Mutating a minibinder against a PAAR domain protein

The target is a PAAR domain-containing protein from Burkholderiales, possibly a single domain of the full protein. The site is made of loops that present hydrophobic side chains, exposed backbone and a few acidic groups.

Target sequence: MSDNYTAPIAVLGNRTTHGGKIITATAGLTIDGRNVARVGDKVMCPEHGEVFITDGGAATIEGRRLARHGSTTSCGATIIVDGGGPSL

Starting minibinder, 83 residues: SLAARRARIERNVRAIVAILKSWGGFDSDEAHRELLDALVRIPLSQAHEPHTVVLRGSDRTARITAILDPDGRLLAVEIRRLN

The predicted pose of the binder on its target:
């Protein structure tokens, strides 16, 4: 019975729909030992090179929204967060 | 309903407490209870307004500023480490 307005928070190494990966994660906290990413963090995209996260959810750390499953990148990819984890 | 609102707030609180774990210095059960109690008590007439909760653990203080809608959905939350 989940709300459809939240999504799992994204971390370093999460993949994208273009086959990319989050390569920086600067939120200053971790989930299961992996650093949490936020808007502005970098993604390495095999199709587009180094790009960045452009969208996040409702939570902010130091003025930047935390990235989550479904967040977009500047090259038009979407972040994929598999499995469970805290959703905001 | 008020029960649905409480349940939604509790799911959000659980997520917030889970991401605070990496800072350490909180008893997770106490942080959960304190944050839940604070957010559930926001009057419905104050929906869409920011509300600040300060969570004080043994070694850590965090400030949580939340905006909820009348159904208990978390529209925004700022999470700030004070030390």
């Amino acid at each position: 019975m989940s709300d459809n307005y939240t999504a799992p928070i994204a971390v370093l190494g999460n993949r994208t729909t273009h086959g990319g990966k989050i390569i920086t994660a600067t939120a200053g906290l971790t989930i299961d030992g992996r650093n949490v990413a936020r808007v502005g963090d970098k993604v390495m995209c095999p199709e587009h090179g180094e790009v960045f996260i452009t969208d996040g959810g409702a939570a902010t750390i130091e003025g930047r929204r935390l990235a989550r499953h479904g967040s977009t990148t500047s090259c038009g990819a979407t972040i994929i967060v598999d499995g469970g984890g805290p959703s905001l | 309903s008020l029960a649905a609102r409480r349940a939604r707030i509790e799911r959000n609180v659980r997520a917030i407490v889970a991401i605070l774990k990496s800072w350490g210095g909180f008893d997770s059960d106490e942080a959960h209870r304190e944050l839940l109690d604070a957010l559930v008590r926001i009057p419905l007439s104050q929906a869409h307004e920011p509300h600040t909760v300060v969570l004080r653990g043994s070694d850590r203080t965090a400030r949580i500023t939340a905006i909820l809608d009348p159904d208990g959905r978390l529209l925004a939350v700022e999470i700030r480490r004070l030390n």

The structures are modeled, and every effect on binding is a prediction from them, not a measurement.

At the start, the binder's first helix lies across the site, while its third strand pairs with the backbone of target Ala58 and Thr60. Each mutant is made from the working design, the best so far, and compared with it.

Predicted binding after Ala4→Glu is about the same. Neither residue makes a lasting target contact from this spot early in the first helix, so the new charge has no evident partner. Ala4 stays.

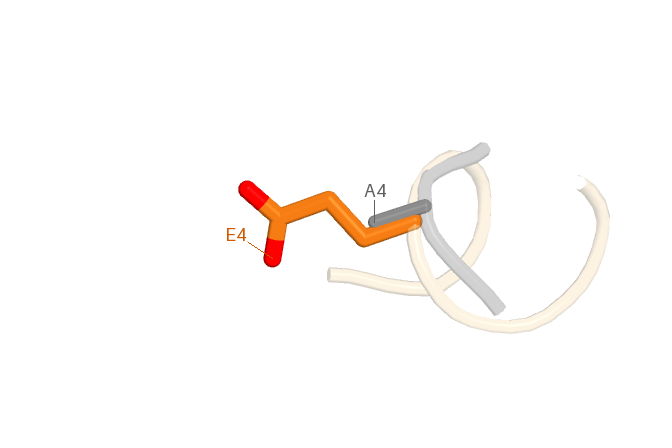
Ala4→Glu, with the old side chain gray and the new one orange; target residues, blue in the close-ups, are too distant to appear here. In every panel, a dashed line is a polar contact in that particular model; the discussion ignores those that don't recur across predictions.

Leu74→Met in the binder: predicted to be on par with the working design. This loop residue hydrogen-bonds to target Tyr5 through its backbone, which methionine also does. Binder Asn12 and Ala15 gain contacts with target Leu88 and Ser87, respectively, without evident benefit. Leu74 stays.

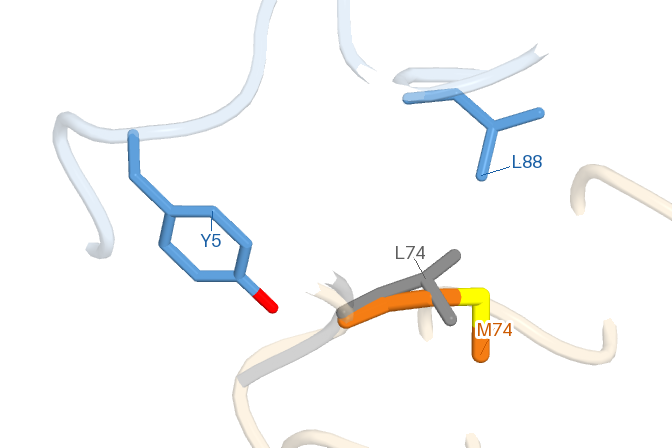
Leu74→Met, with target Tyr5 and Leu88.

The Arg8→Glu/Ala76→Ser mutant is expected to bind much as the working design does. In the first helix, Glu8 replaces a salt bridge to target Asp3 with a like-charge approach, but it still rests against target Tyr5 and adds a hydrogen bond there, which may compensate. Binder Leu74 loses its own bond to that tyrosine. Strand position 76 only grazes target Ala58 either way. Neither mutation is kept.

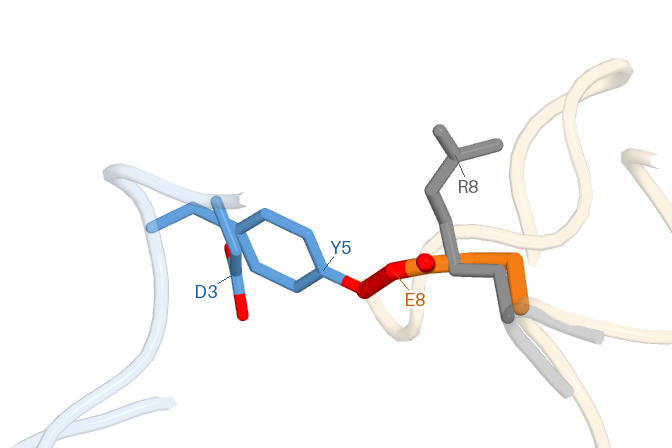
Arg8→Glu, with target Asp3 and Tyr5.

Following Ile19→Phe/Ser22→Val, the complex shows greatly impaired predicted binding. In the first helix, Ile19 normally nestles among target Ile9, Leu29, Ile31 and Pro86, and Ser22 hydrogen-bonds to the backbone of target Thr30. The mutant cannot be placed reliably and is dropped. Crowding by the ring or loss of the hydroxyl could be responsible.

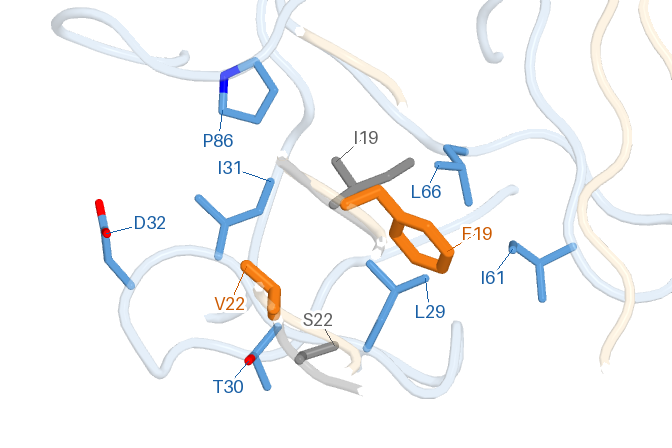
Ile19→Phe/Ser22→Val laid onto the earlier pose, with target residues including Leu29, Thr30, Ile31 and Pro86.

Modeled binding after Ala76→Ile/Val77→Trp is far weaker. Binder Val77 pairs with the backbone of target Ala58 and Thr60 and lies against Ala59, whereas binder Ala76 is peripheral. No dependable arrangement emerges for the mutant. The added bulk may keep the backbones apart, though the two mutations cannot be separated. Both are discarded.

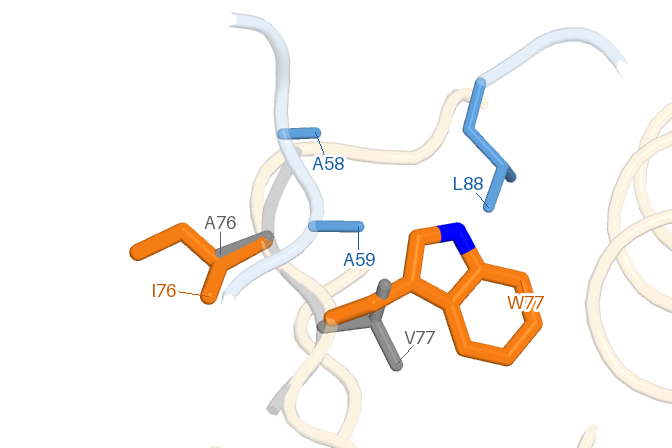
Ala76→Ile/Val77→Trp laid onto the earlier pose, with target Ala58, Ala59 and Leu88.

Ile19→Ala/Leu75→Glu in the binder: predicted to bind more poorly than the working design. The binder sits differently, with Ala19 only skimming the hydrophobic patch that isoleucine covered. On the third strand, Glu75 brushes target Gly28 where leucine brushed Ala58. Lost nonpolar packing is a plausible cause, but the new charge may contribute. The pair is dropped.

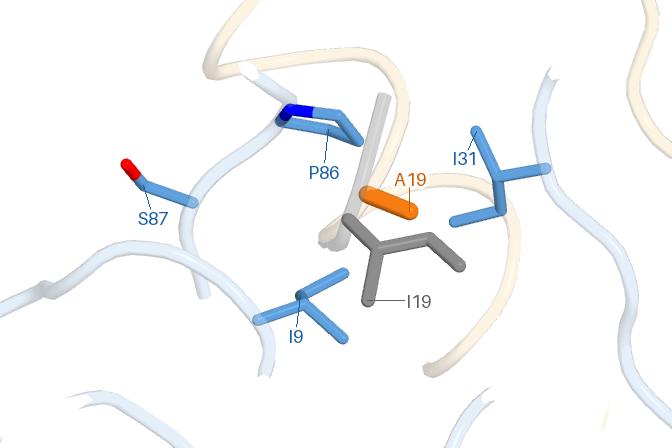
Ile19→Ala, the old binder laid onto the new pose, with target Ile9, Ile31, Pro86 and Ser87.

The Ile16→Lys/Ile79→Val mutant is expected to bind far less avidly than the working design. Helix residue Ile16 ordinarily meets target Leu88, and strand residue Ile79 pairs with the backbone of target Thr60. The mutant's placement is uncertain. A charge beside that leucine could be costly, as could a shorter side chain on the strand. Both isoleucines stay.

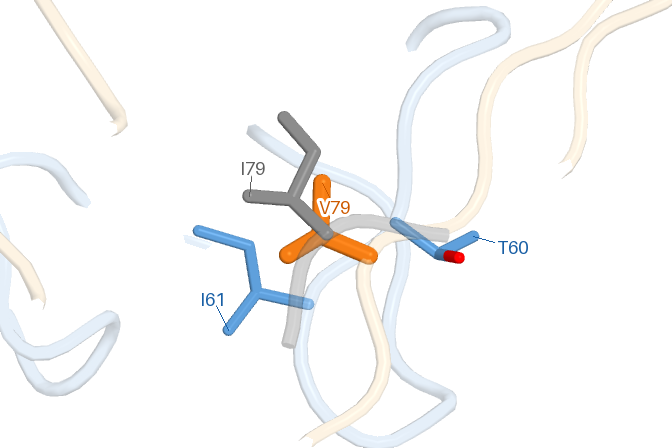
Ile79→Val, with target Thr60 and Ile61.

Following Ala18→Ile, the complex shows essentially unchanged predicted binding. Either helix residue leans on target Pro86, so extra hydrophobic bulk seems to add little. Binder Ser22 gains a hydrogen bond to target Thr30, while binder Leu74 loses its bond to target Tyr5. The mutation is not kept.

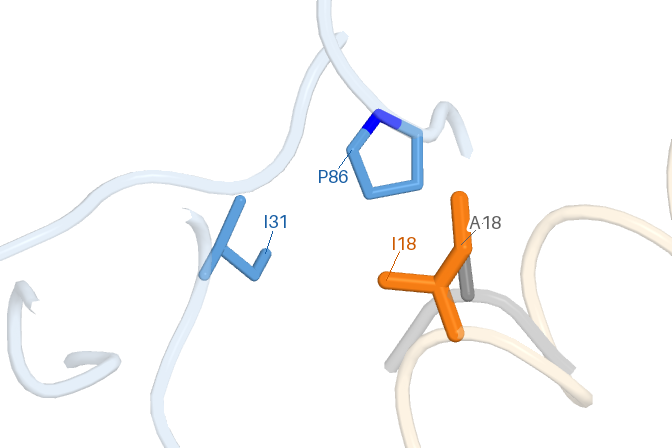
Ala18→Ile, with target Ile31 and Pro86.

Computed binding after Ala15→Arg/Leu75→Val is far weaker. Binder Ala15 fits its methyl group against target Pro86 and Leu88, while binder Leu75 hardly reaches the target. The mutant has no trustworthy bound structure and is set aside. A long, charged arginine may not fit where the helix approaches so closely.

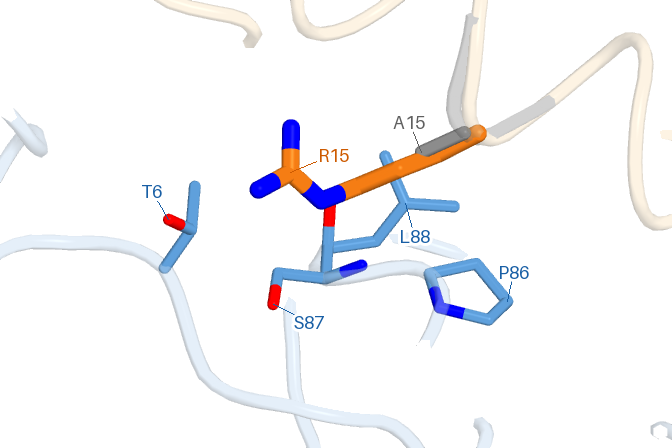
Ala15→Arg laid onto the earlier pose, with target Thr6, Pro86, Ser87 and Leu88.

Ile79→Ser in the binder: predicted to bind far more poorly than the working design. The original contact with target Thr60 runs through the backbone, which serine could also offer, yet the mutant finds no reliable placement. Isoleucine's branched, hydrophobic side chain may hold the strand in shape for pairing. Ile79 stays.

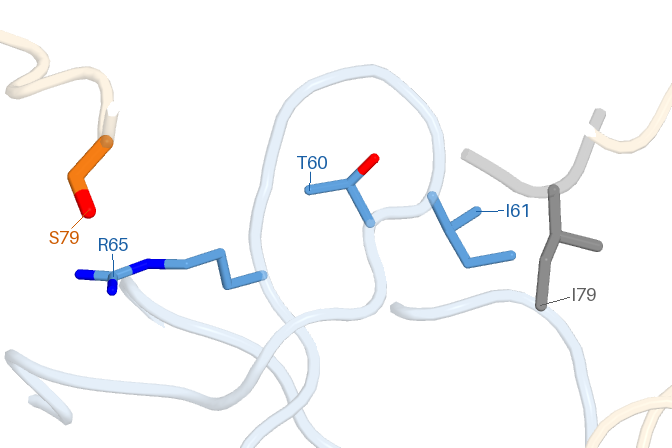
Ile79→Ser laid onto the earlier pose, with target Thr60, Ile61 and Arg65.

The Thr61→Val/Leu75→Val mutant is expected to bind more avidly than the working design. Position 61, on the second strand, has no persistent target contact before or after, and Val75 grazes target Ala58 as leucine did. Binder Leu74 loses its bond to target Tyr5. The contacts do not explain the gain, though valine's preference for strands may steady the binder's sheet. This mutant becomes the working design, and its tolerance of Val75 points toward Arg15 in the earlier loss.

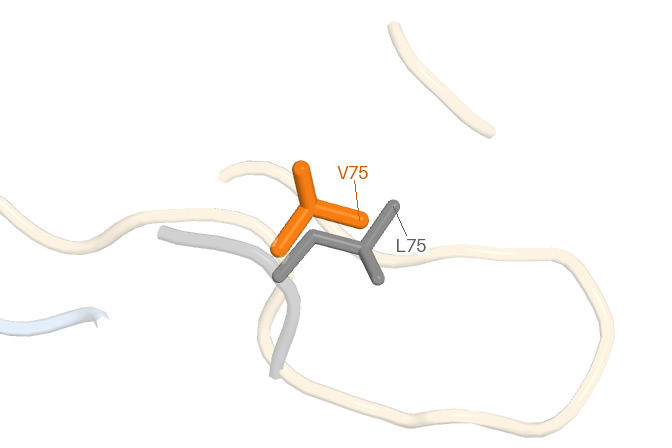
Leu75→Val, with no target residue near enough to draw.

Following Ala18→Glu/His32→Glu, the complex shows improved predicted binding. Glu18 rests on target Pro86 as alanine did, and position 32, in the binder's second helix, still makes no lasting contact. Binder Ser22 slips off target Leu29. Nothing here accounts for the gain or singles out either mutation. Both are carried forward.

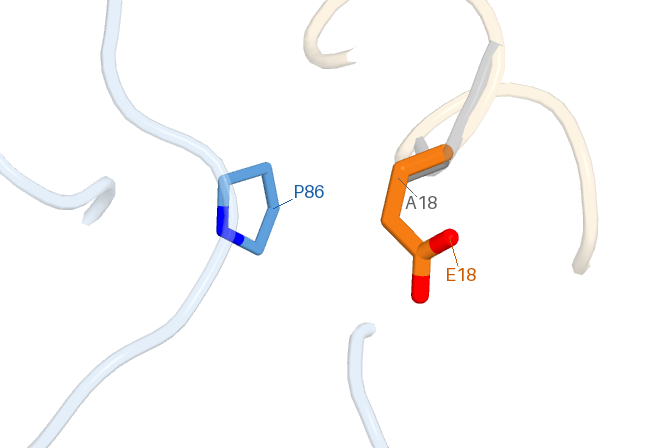
Ala18→Glu, with target Pro86.

Predicted binding after Glu30→Asp is about the same. The mutation shortens a second-helix side chain but preserves its charge, and neither version engages the target. Binder Ser22 regains its contact with target Leu29. Glu30 stays.

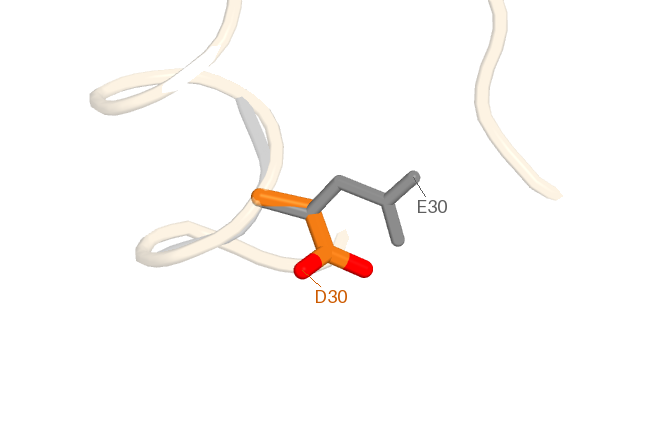
Glu30→Asp, with no target residue near enough to draw.

Arg8→Asn/Ile79→Gln in the binder: predicted to bind far more poorly than the working design. Asn8 gives up the salt bridge to target Asp3. Gln79 keeps the backbone bond to target Thr60 and reaches Ile61, but binder Ile19 trades target Pro86 for Leu88, and binder Trp23 loses its bond to target Gly28. Since position 8 tolerated glutamate earlier, another polar residue at 79 is the likelier cause. Neither is kept.

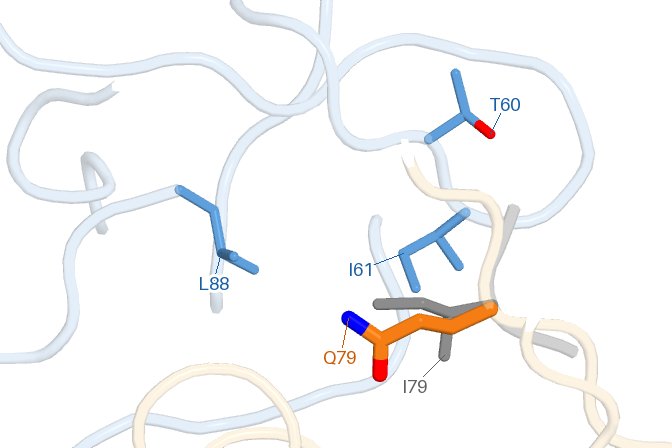
Ile79→Gln, with target Thr60, Ile61 and Leu88.

The Arg8→Glu/Trp23→Phe mutant is expected to bind far less avidly than the working design. Glu8 loses the salt bridge and this time finds no steady contact. In the same helix, Phe23 still lies against target Leu29 but lacks the indole NH that bonds to the backbone of target Gly28. Either loss may matter, and the pair is dropped.

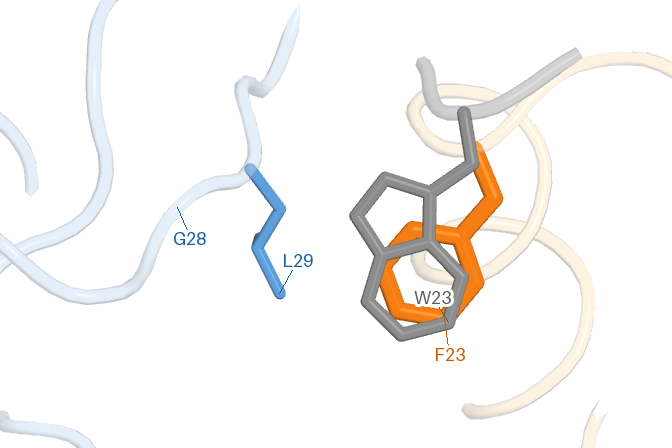
Trp23→Phe, with target Gly28 and Leu29.

Following Trp23→Tyr/Arg73→Asn, the complex shows impaired predicted binding. Tyr23 loses the bond to target Gly28 and scarcely reaches Leu29, while loop residue Asn73 preserves arginine's contact with target Tyr5. Binder Ile19 shifts from target Ile31 to Leu29 and Leu88. Binder Arg81 picks up a bond to the Gly28 backbone, perhaps softening the loss of tryptophan. Both mutations are discarded.

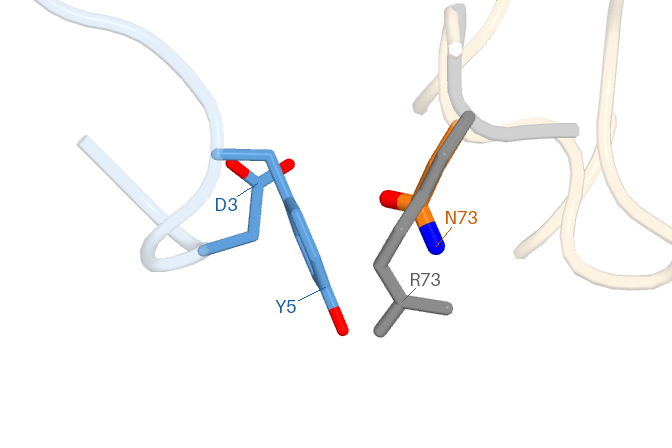
Arg73→Asn, with target Asp3 and Tyr5.

Modeled binding after Ser22→Thr is far weaker. Serine sits against target Thr30 and bonds to its backbone, whereas the mutant cannot be positioned with confidence. Threonine retains a hydroxyl, so its extra methyl probably crowds this close approach or suits the helix poorly. Ser22 stays.

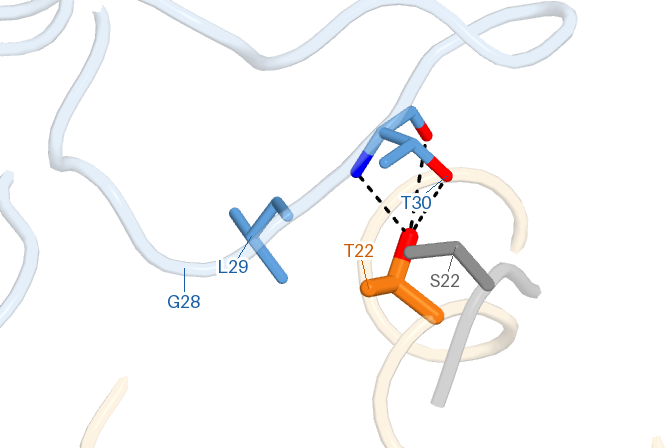
Ser22→Thr, with target Gly28, Leu29 and Thr30.

Ile19→Phe/Ser22→Trp in the binder: predicted to bind far more poorly than the working design. Phe19 keeps contact with target Ile31 and Pro86, but the binder repositions. Trp22 lies along target Gly84 to Ser87, and the bond to target Thr30 is gone. This fits a shortage of room at 22, though phenylalanine may share the blame. Neither is kept.

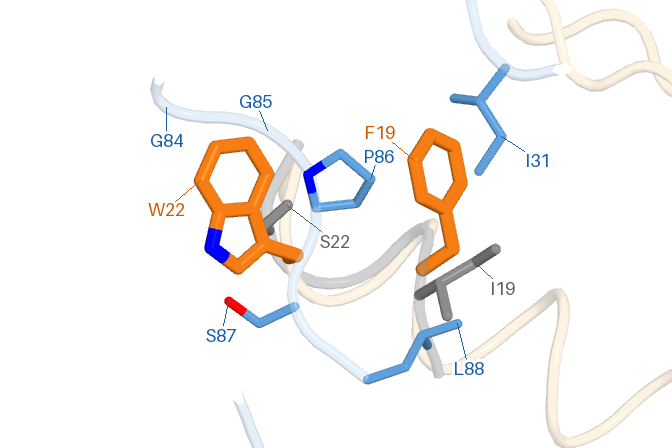
Ile19→Phe/Ser22→Trp, the old binder laid onto the new pose, with target Ile31 and Gly84 through Leu88.

The Ile19→Leu mutant is expected to bind more avidly than the working design. Isoleucine at this stage meets only target Ile31 and Pro86. Leucine also reaches Ile9 and Leu29, restoring the coverage seen at the start, and binder Ser22 returns to target Leu29. Moving the branch farther from the backbone probably fits the patch better at the same size, and leucine also favors helices. The mutation is kept.

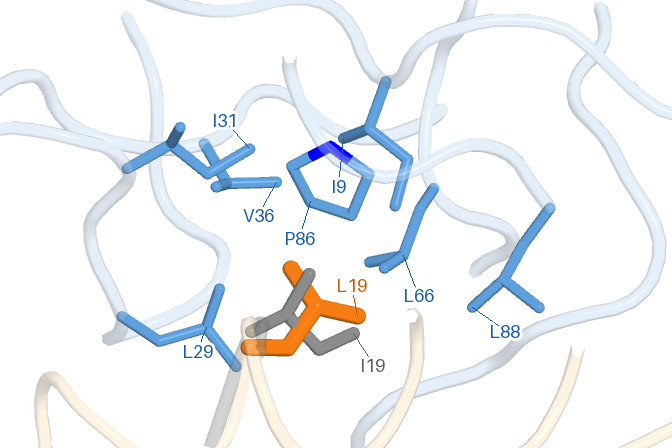
Ile19→Leu, with target residues including Ile9, Leu29, Ile31 and Pro86.

The best design carries Ala18→Glu/Ile19→Leu/His32→Glu/Thr61→Val/Leu75→Val. It is predicted to bind far better than the start, with a confidently modeled interface.

Final sequence: SLAARRARIERNVRAIVELLKSWGGFDSDEAERELLDALVRIPLSQAHEPHTVVLRGSDRVARITAILDPDGRLVAVEIRRLN

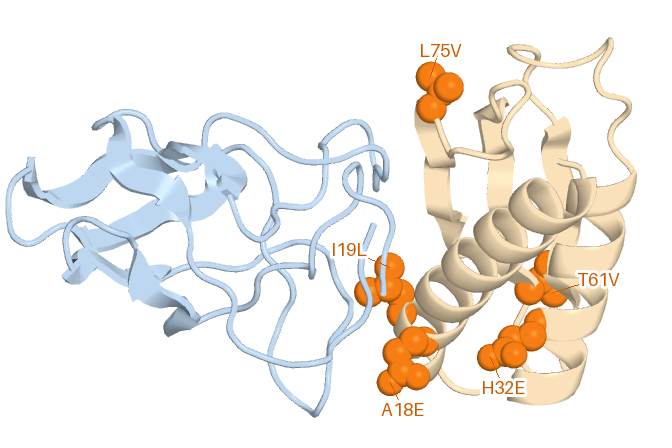
The final complex, with the target pale blue, the binder pale orange and side chains that differ from the start as orange spheres.

The predictions favor a binder helix closely fitted to the target's hydrophobic loops: leucine at 19 for target Ile9, Leu29, Ile31 and Pro86, and a small serine at 22 for the backbone of target Thr30. On the less direct evidence of paired mutations, they also favor tryptophan at 23 for the backbone of target Gly28, and a small Ala15 and nonpolar Ile16 beside target Leu88. Binder Arg8 and Arg11 form salt bridges with target Asp3, although Arg8 is replaceable in one setting.

Along the binder's third strand, the predictions favor Val77 and Ile79, branched hydrophobic residues whose backbones pair with the target. Binder Val61 with Val75, and Glu18 with Glu32, help as pairs for unclear reasons, even though Glu18 ends up near the like charge of target Asp32. The models argue against added bulk at 22 and polar residues at 79 and, more tentatively, against alanine or phenylalanine at 19, smaller rings at 23, positive charge at 15 or 16, and bulky residues at 76 and 77.